User: How does this starting antibody Fv sit on its target, a CdiI immunity protein domain-containing protein from Streptomycetaceae?

Target: MRGCDVPYHLRFFFEYGVDHTPLWPGPPAAPDVDSPYGSPCELERLPISPAIRAELERLCAWYQSSLDWDYPPDPSPWPAEQWELFGQQADAVLETLRHELGDGWVVMDLRKPS

Starting design: VH: QVQLQESGPGLVKPSETLSLTCTVSGFSVSYYLKHWVRQAPGKGLEWLGVIGGSTQAAYNTPFTSRLTISVDTSKNQFSLKLSSVTAADTAVYYCARTFEGALEHWGQGTLVTVSS VL: EIVLTQSPDFQSVTPKEKVTITCRASQSVSDYLHWYQQKPDQSPKLLIKHASELESGIPSRFSGSGSGTDFTLTINSLEAEDAATYYCQQSNKKRSTFGQGTKLEIK

Here is the predicted structure of the unmutated complex.
């Protein structure tokens, strides 16, 4: 089982083109929670409730609409108010996620302002 | 380990279609933004376009009428087709993957020469 | 279109010395400015993302600074293997663009 030295780490951020999870492995990474390619983390493999999984998935899907699909390198078409609302909901789910995972886990908030 | 590798014909005749494939490993082609970038001999880098999942593509404006980028999830590949080529399209073509806005991983590049 | 202008176009450099390359954007790109190294016959390699974030595996002699319109790539103690062409790229404004390149050669 996990040793008592260092908790498993997850990195929390949203990525365009990854519409189902905002969680990424460590280091140190938990065994067997990652995709077959080693990242990102697959939510169904984490010890989290269906409610948190659904909320994380919803936010990932919503985040995809913040990309300018006419020319993705251009700035986001979301107004400041929409970024604020998204951020508030992301903050709320991160708090609940940390609570559900408990002391064996560290969730690093690595979201970039955008 | 993340790898991208371009493949396709190195010689294409003017007016024909240039067709290249990027085979990826170490990640699913269904994830991330994936790009095509080219470099004419002795020149700088030119961004061509990007694709997200299987259908979300965007192209640099000069190429919107000639360029198609597509994904084949069963082969873990994405592809470029550039129609009606001229000598100006002679370049090394790179596929690349974005992470956090930067082109973090690149293929080795493949030279395509447009010549009679 | 955002034009990125690098300086110098070319520089002959001495090992162990400090080298500075600049990139000037025609409009603000905030910190969405990235630096790439390209050696002859090789693909570009990401060095610095978001103006100052060193990419994993890149030697600490490389550093980046700046925001807005003026950006700098610094190599603090040049090594022979650093001979390459360096490109900046912006990812903040309409059409992602690259600078024209800065070629470094060892004296």
């Amino acid at each position: 089982m996990r040793g008592c030295d260092v908790p498993y780490h997850l990195r929390f951020f949203f990525e365009y083109g990854v519409d189902h999870t905002p969680l990424w492995p460590g280091p140190p990474a938990a065994p067997d929670v990652d995709s077959p390619y080693g990242s990102p983390c697959e939510l169904e493999r984490l010890p989290i409730s269906p409610a948190i999984r659904a909320e994380l998935e919803r936010l990932c899907a919503w985040y995809q609409s913040s990309l300018d699909w006419d020319y993705p390198p251009d700035p986001s078409p979301w107004p400041a108010e929409q970024w604020e609302l998204f951020g508030q909901q992301a903050d709320a789910v991160l708090e609940t996620l940390r609570h559900e995972l408990g002391d064996g886990w560290v969730v690093m908030d690595l979201r970039k302002p955008s | 380990q993340v790898q991208l590798q371009e493949s396709g014909p190195g010689l294409v005749k003017p007016s024909e279609t240039l067709s290249l494939t990027c085979t990826v490993s170490g990640f699913s082609v269904s994830y991330y933004l994936k790009h095509w970038v080219r470099q004419a001999p002795g020149k700088g880098l030119e961004w061509l376009g990007v694709i997200g999942g299987s259908t979300q593509a965007a192209y640099n404006t000069p190429f919107t009428s000639r360029l198609t980028i597509s994904v084949d999830t069963s082969k873990n590949q994405f592809s470029l087709k550039l129609s009606s080529v001229t000598a100006a399209d002679t370049a090394v073509y790179y596929c690349a993957r974005t992470f956090e806005g930067a082109l973090e991983h690149w293929g080795q590049g493949t030279l395509v020469t447009v010549s009679s | 279109e955002i034009v990125l202008t690098q300086s110098p176009d070319f520089q002959s450099v001495t090992p162990k010395e400090k080298v500075t390359i600049t990139c000037r954007a025609s409009q603000s790109v905030s910190d969405y400015l990235h630096w790439y190294q390209q050696k002859p016959d090789q693909s570009p390699k990401l060095l610095i993302k978001h103006a100052s974030e060193l990419e994993s595996g890149i030697p600490s002699r490389f550093s980046g600074s700046g925001s807005g319109t003026d950006f700098t790539l610094t190599i603090n103690s040049l090594e022979a293997e650093d001979a390459a062409t360096y490109y900046c790229q912006q990812s903040n404004k309409k059409r992602s663009t690259f600078g024209q390149g800065t070629k470094l050669e060892i004296k």

Model: Every structure and outcome here is a computed prediction, not a measurement. HC and LC mark the binder's heavy and light chains, numbered sequentially rather than by an antibody scheme; unprefixed residues are the target's.

HC Y32 lies against E15, V18 and W24, and HC F99 against F13, E15 and W24. HC L33 touches Y16 and W69, while LC E53 forms a salt bridge with K112.

User: What happens with HC V50→L and HC Q56→M?

Model: In CDR-H2, HC V50 has no steady contact and HC Q56 rests on W69. The pair brings a large predicted loss, with no reliable placement on the target. Neither mutation can be blamed individually.

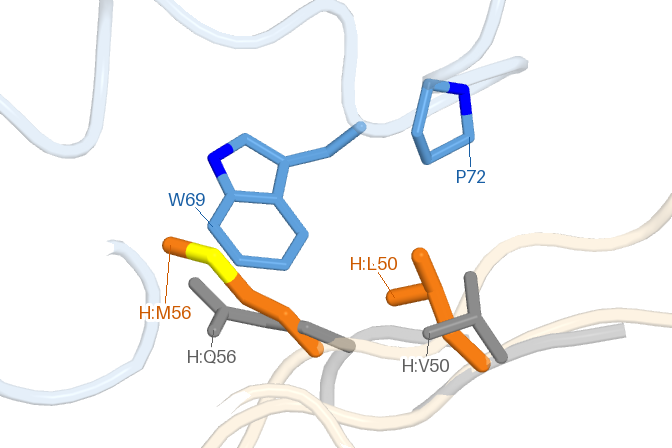
HC V50→L and HC Q56→M near W69 and P72, with old side chains gray, new ones orange and target residues blue. Each close-up shows one of several predicted models, with close polar atoms joined by dashes; the text counts only contacts that most of the models share.

User: What about HC Y59→F with HC F99→Y?

Model: HC Y59 grazes Y71, and HC F99, in CDR-H3, meets F13, E15 and W24. The predicted loss is large and the docking uncertain. An added hydroxyl may suit that aromatic patch poorly, though its effect isn't isolated.

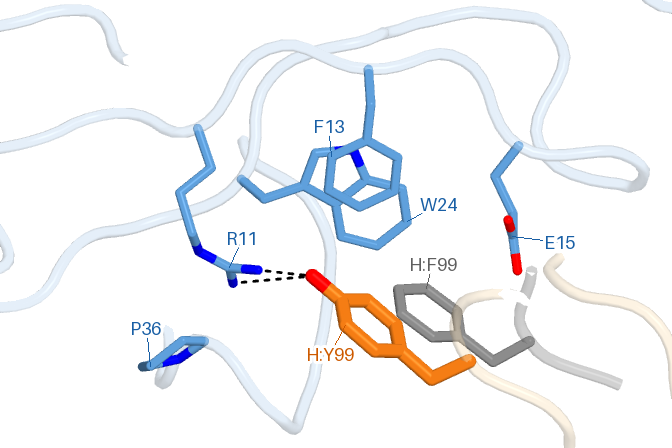
HC F99→Y with target R11, F13, E15, W24 and P36.

User: And HC E100→I with LC Y32→F?

Model: HC E100 hydrogen-bonds through its backbone to E15, and LC Y32 bonds to the backbone of P113. This design suffers a large predicted loss and has no dependable pose. Both mutations remove polar groups, and either could matter.

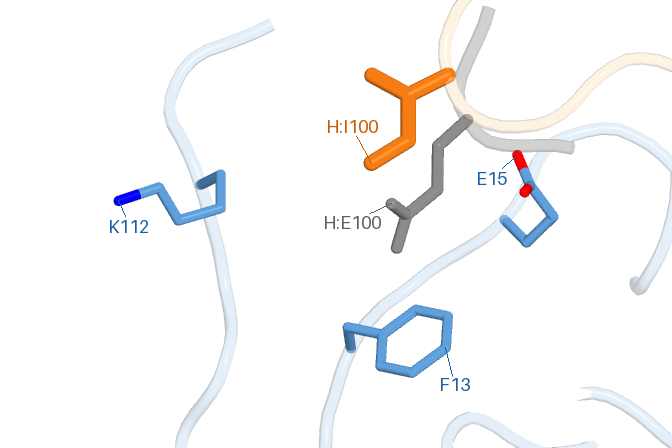
HC E100→I with target F13, E15 and K112.

User: How do HC Q56→I and LC E53→I fare?

Model: The glutamine touches W69, and the glutamate pairs with K112. Replacing them gives a predicted loss and an unclear binding position. Isoleucine cannot form the salt bridge, which is one possible cause.

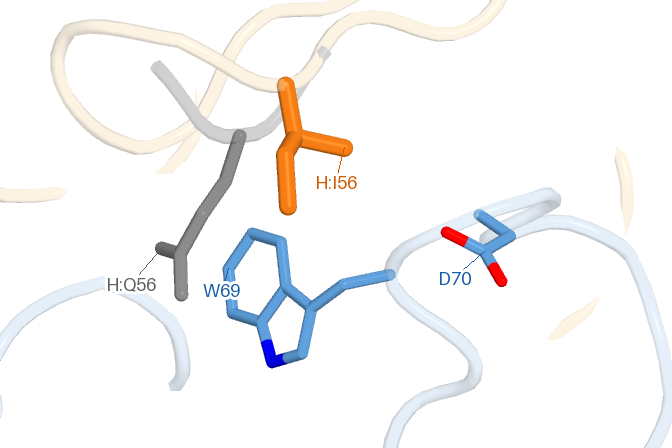
HC Q56→I beside target W69 and D70.

User: What does HC Y32→F do alone?

Model: Besides touching E15, V18 and W24, this CDR-H1 tyrosine bonds backbone to backbone with G17. The result is a predicted loss, without a trustworthy pose. Only the hydroxyl is removed, so it seems useful, although the backbone bond doesn't explain why.

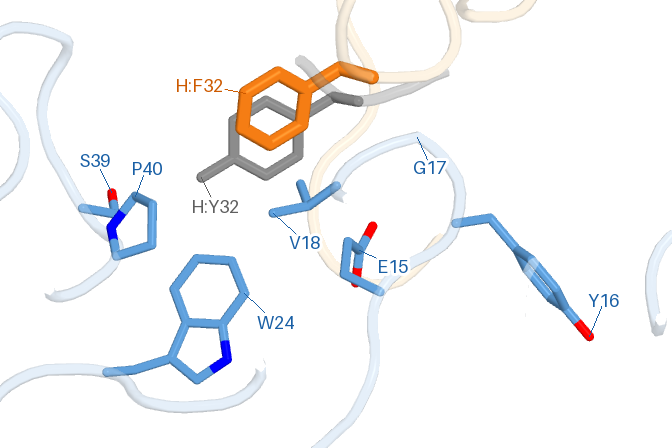
HC Y32→F with target E15, G17, V18 and W24.

User: And LC K93→T?

Model: This CDR-L3 lysine skims P73, D74 and P75. Threonine yields a predicted gain and enters the working design. It only brushes L67, D74 and P75, while HC A58 leaves P72, so the contacts offer no clear explanation.

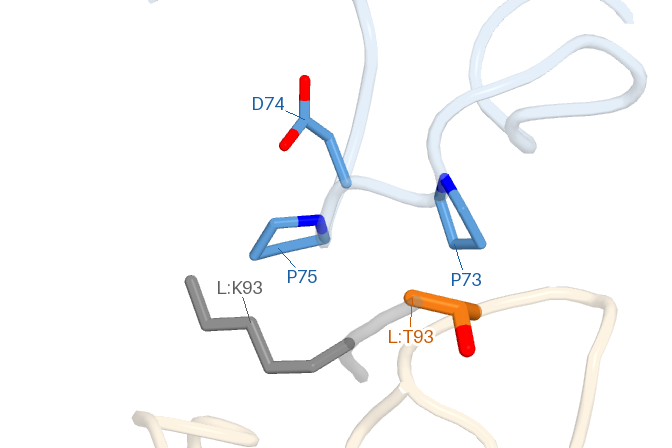
LC K93→T near target P73, D74 and P75, with the old binder laid onto the new pose.

User: What comes of HC Y31→F with HC F99→V?

Model: In the working design, HC Y31 leans on P40, and HC F99 still covers F13, E15 and W24. A large predicted loss follows, leaving the placement unresolved. Valine may be too small for that patch, but the missing tyrosine hydroxyl could also contribute.

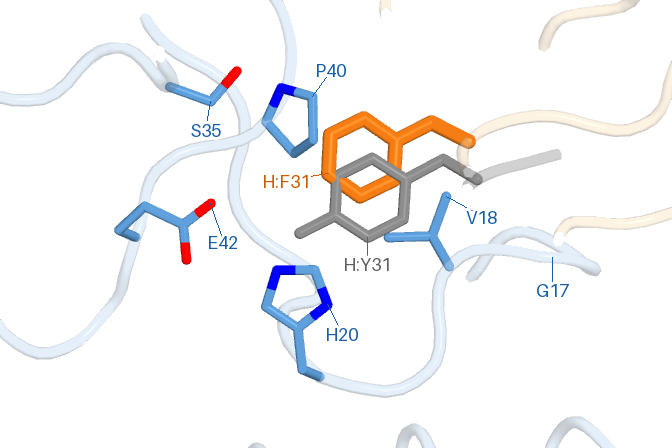
HC Y31→F with target V18, H20, P40 and E42.

User: How about HC G52→N with HC E100→Q?

Model: HC G52 scarcely reaches W69, and HC E100 has its backbone bond to E15. Together the mutations give a predicted gain, and both join the working design.

HC N52 and HC A58 now rest on W69. HC Q100 keeps the backbone bond, touches F13, and adds hydrogen bonds to E15 and the backbone of F14. Meanwhile HC Y32 leaves W24, and LC K94 loses a bond to the backbone of W69. A neutral amide plausibly relieves repulsion from E15 while supplying a hydrogen-bond donor, but the asparagine may share the credit.

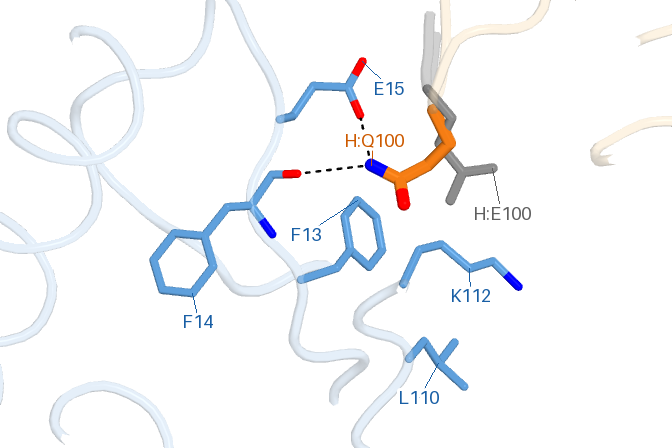
HC E100→Q with target F13, F14 and E15.

User: What about HC F27→H with LC Y32→M?

Model: HC F27 grazes Y37, and LC Y32 bonds to the backbone of P113. The prediction is about level, so neither mutation is kept. The histidine lies against G38 and S39, and the methionine just reaches K112. HC Y31 gains a hydrogen bond to E42, and HC Y32 to the backbone of G38, but HC F99 leaves W24 and HC Q100 leaves F13. These changes may cancel.

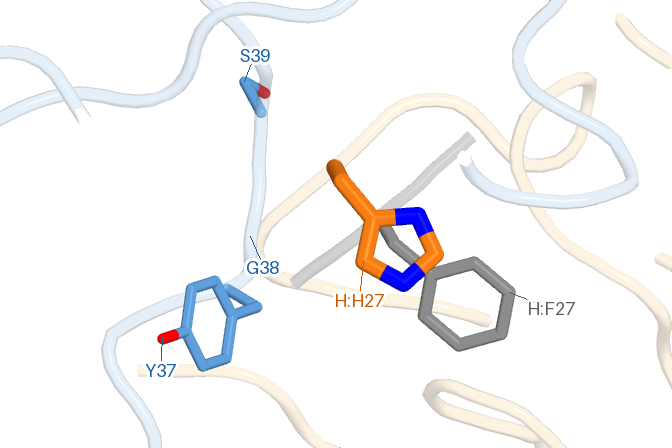
HC F27→H beside target Y37, G38 and S39.

User: And HC Q56→K by itself?

Model: The glutamine lies against W69. There is essentially no predicted change, and the working design stands. Lysine makes the same contact, perhaps because either side chain can lay its methylene groups on the ring.

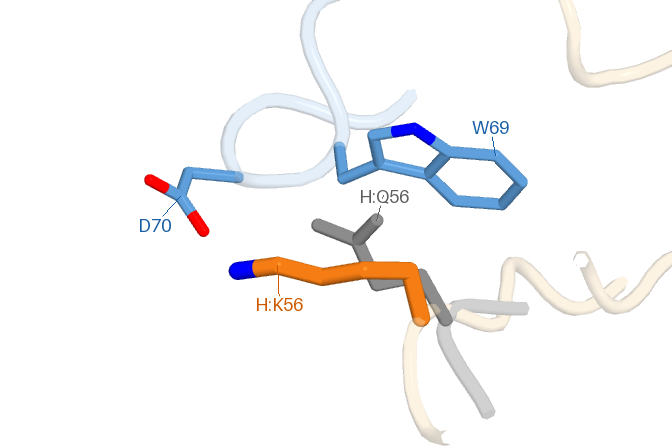
HC Q56→K beside target W69 and D70.

User: What does HC Y32→N do?

Model: Here the tyrosine touches E15 and V18 and has its backbone bond to G17. Asparagine causes a large predicted loss, with no credible docking. Since phenylalanine costs less, both ring and hydroxyl probably contribute, and a small polar group is no substitute.

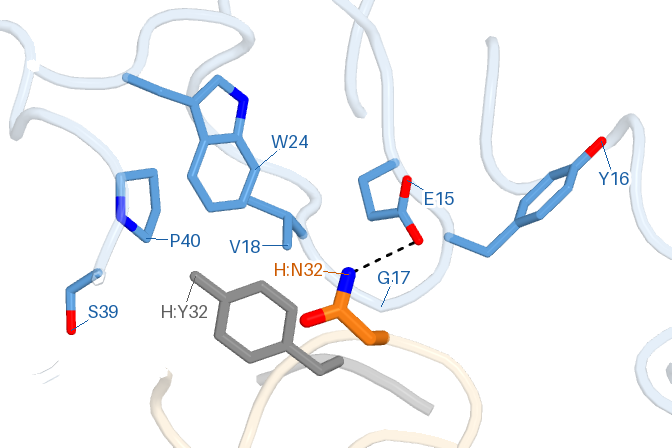
HC Y32→N with target E15, G17, V18 and W24.

User: How do LC T93→Y and LC K94→V fare?

Model: LC T93 now touches D74. LC K94 runs along L67, D68 and W69, bonding to the backbone of D68 and forming a salt bridge with D74. The outcome is a predicted gain, and both mutations carry forward.

LC Y93 spreads over P73, D74 and P75, while LC V94 meets L67 and W69. LC R95 gains contact with Y71 and a hydrogen bond to the backbone of D70, and HC Y32 regains W24. Aromatic rings sit well on prolines and valine suits nonpolar neighbors, so the combined fit may outweigh the lost salt bridge.

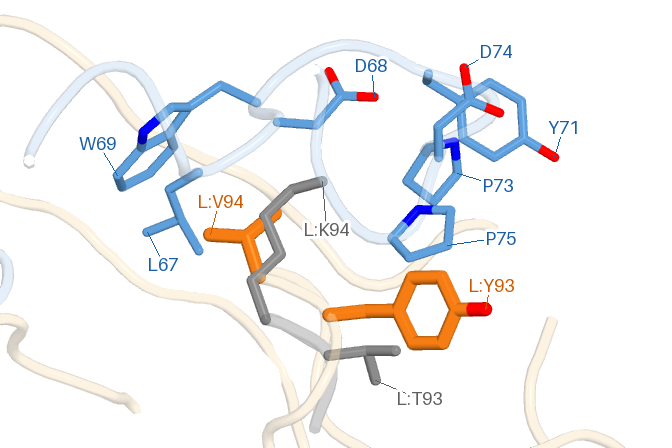
LC T93→Y and LC K94→V with target L67, W69, P73, D74 and P75.

User: And HC G26→D with HC A58→G?

Model: HC G26 brushes Y37, and HC A58 rests on W69. The prediction hardly moves, and neither is adopted. The aspartate still only brushes Y37, while the new glycine keeps faint contact with W69, suggesting that the alanine's methyl is dispensable.

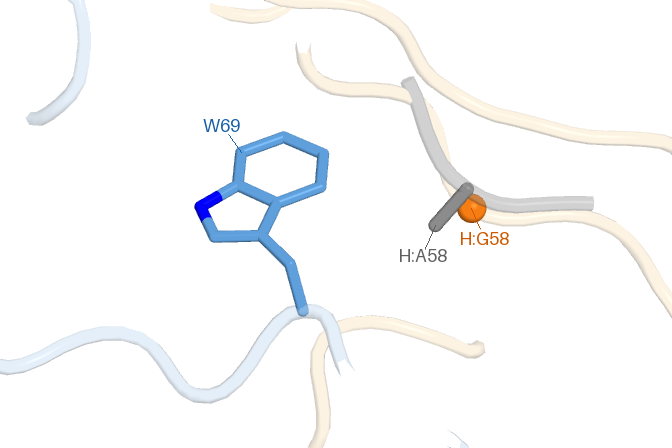
HC A58→G beside target W69.

User: What happens with HC F27→L?

Model: The phenylalanine makes only glancing contact with Y37. Leucine produces a predicted loss. It skims G38 and S39, and its neighbors rearrange: HC Y31 trades V18 for P40 and a hydrogen bond to E42, HC Y32 bonds to W24, and HC F99 leaves E15. A ring here may help shape CDR-H1, which would fit histidine being tolerated in the earlier pair.

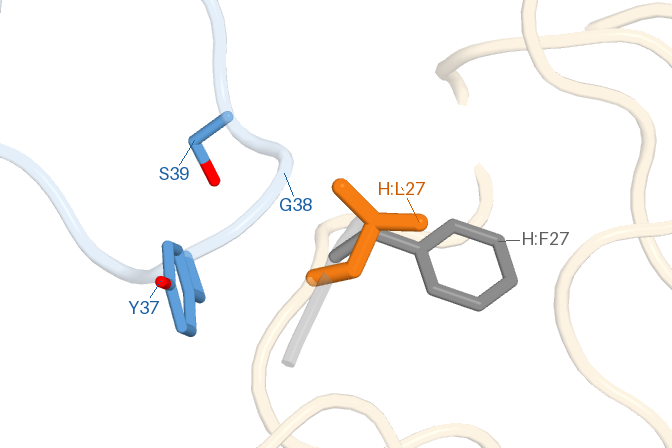
HC F27→L beside target Y37, G38 and S39.

User: What about HC Q56→K together with HC A57→T?

Model: HC Q56 sits on W69, which HC A57 only grazes. Neither a gain nor a loss is predicted, so the working design stays. The new residues touch W69 much as the old ones do, which probably explains the tie.

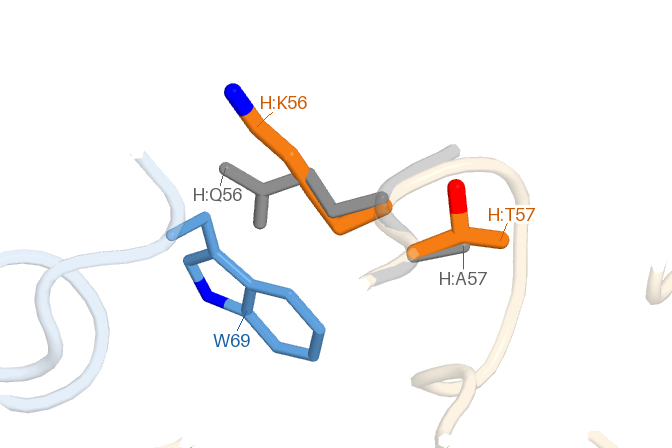
HC Q56→K and HC A57→T beside target W69.

User: And LC H50→D with LC Y93→I?

Model: LC H50 lies against K112, and LC Y93 covers P73, D74 and P75. Predicted binding is about unchanged, and the pair is not kept. The aspartate forms a salt bridge with K112, while the isoleucine retains only P73, which LC R95 now touches too. The new charge pair may offset the reduced coverage.

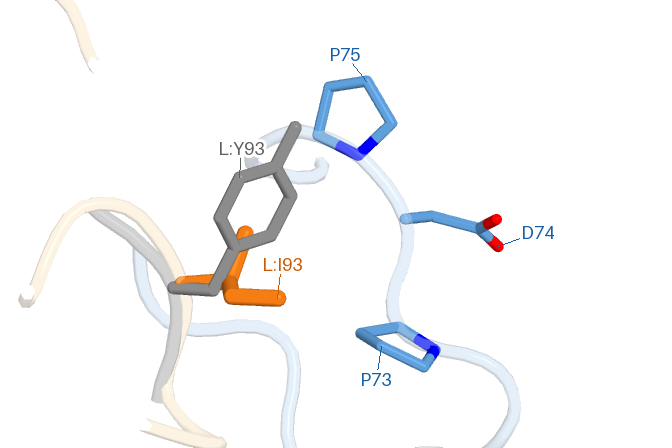
LC Y93→I with target P73, D74 and P75.

User: Which design is best overall?

Model: It is the working design carrying HC G52→N, HC E100→Q, LC K93→Y (by way of threonine) and LC K94→V. It shows a large predicted gain over the start, and its interface is modelled with confidence.

Final design: VH: QVQLQESGPGLVKPSETLSLTCTVSGFSVSYYLKHWVRQAPGKGLEWLGVINGSTQAAYNTPFTSRLTISVDTSKNQFSLKLSSVTAADTAVYYCARTFQGALEHWGQGTLVTVSS VL: EIVLTQSPDFQSVTPKEKVTITCRASQSVSDYLHWYQQKPDQSPKLLIKHASELESGIPSRFSGSGSGTDFTLTINSLEAEDAATYYCQQSNYVRSTFGQGTKLEIK

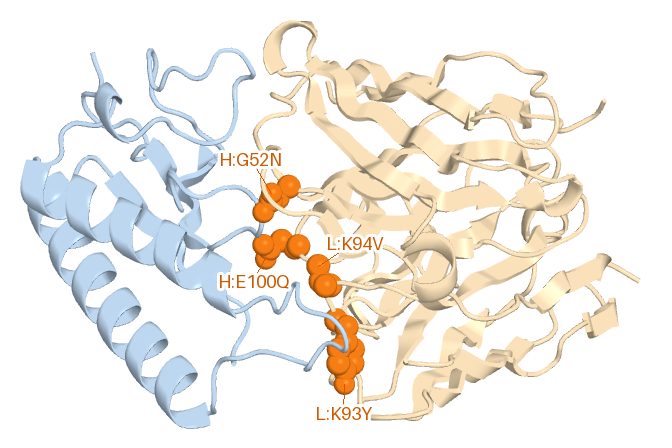
The whole final complex, with the target pale blue, the binder pale orange and side chains that differ from the start as orange spheres.

User: So what does this target want from a binder?

Model: Around F13, E15, V18 and W24, the predictions favor aromatic side chains: tyrosine at HC 32 and phenylalanine at HC 99, though the latter is changed only in pairs. Beside them, they favor a neutral glutamine at HC 100 that hydrogen-bonds to F14 and E15.

They also favor enclosing W69 with HC L33, HC V50, HC N52 and a compact nonpolar LC V94, while LC Y93 covers P73 to P75 and LC R95 bonds to the loop's backbone. The preferences at HC 52 and HC 100, and at LC 93 and LC 94, come from paired mutations. K112 is met by acidic LC D31 and the rings of LC Y32 and LC H50, and HC 56 accepts glutamine or lysine.

The predictions argue most directly against trimming HC Y32 or putting leucine at HC 27, despite that position's slight contact. Less certainly, they disfavor replacing HC F99, or placing hydrophobic residues at HC 56, HC 100 or LC 53.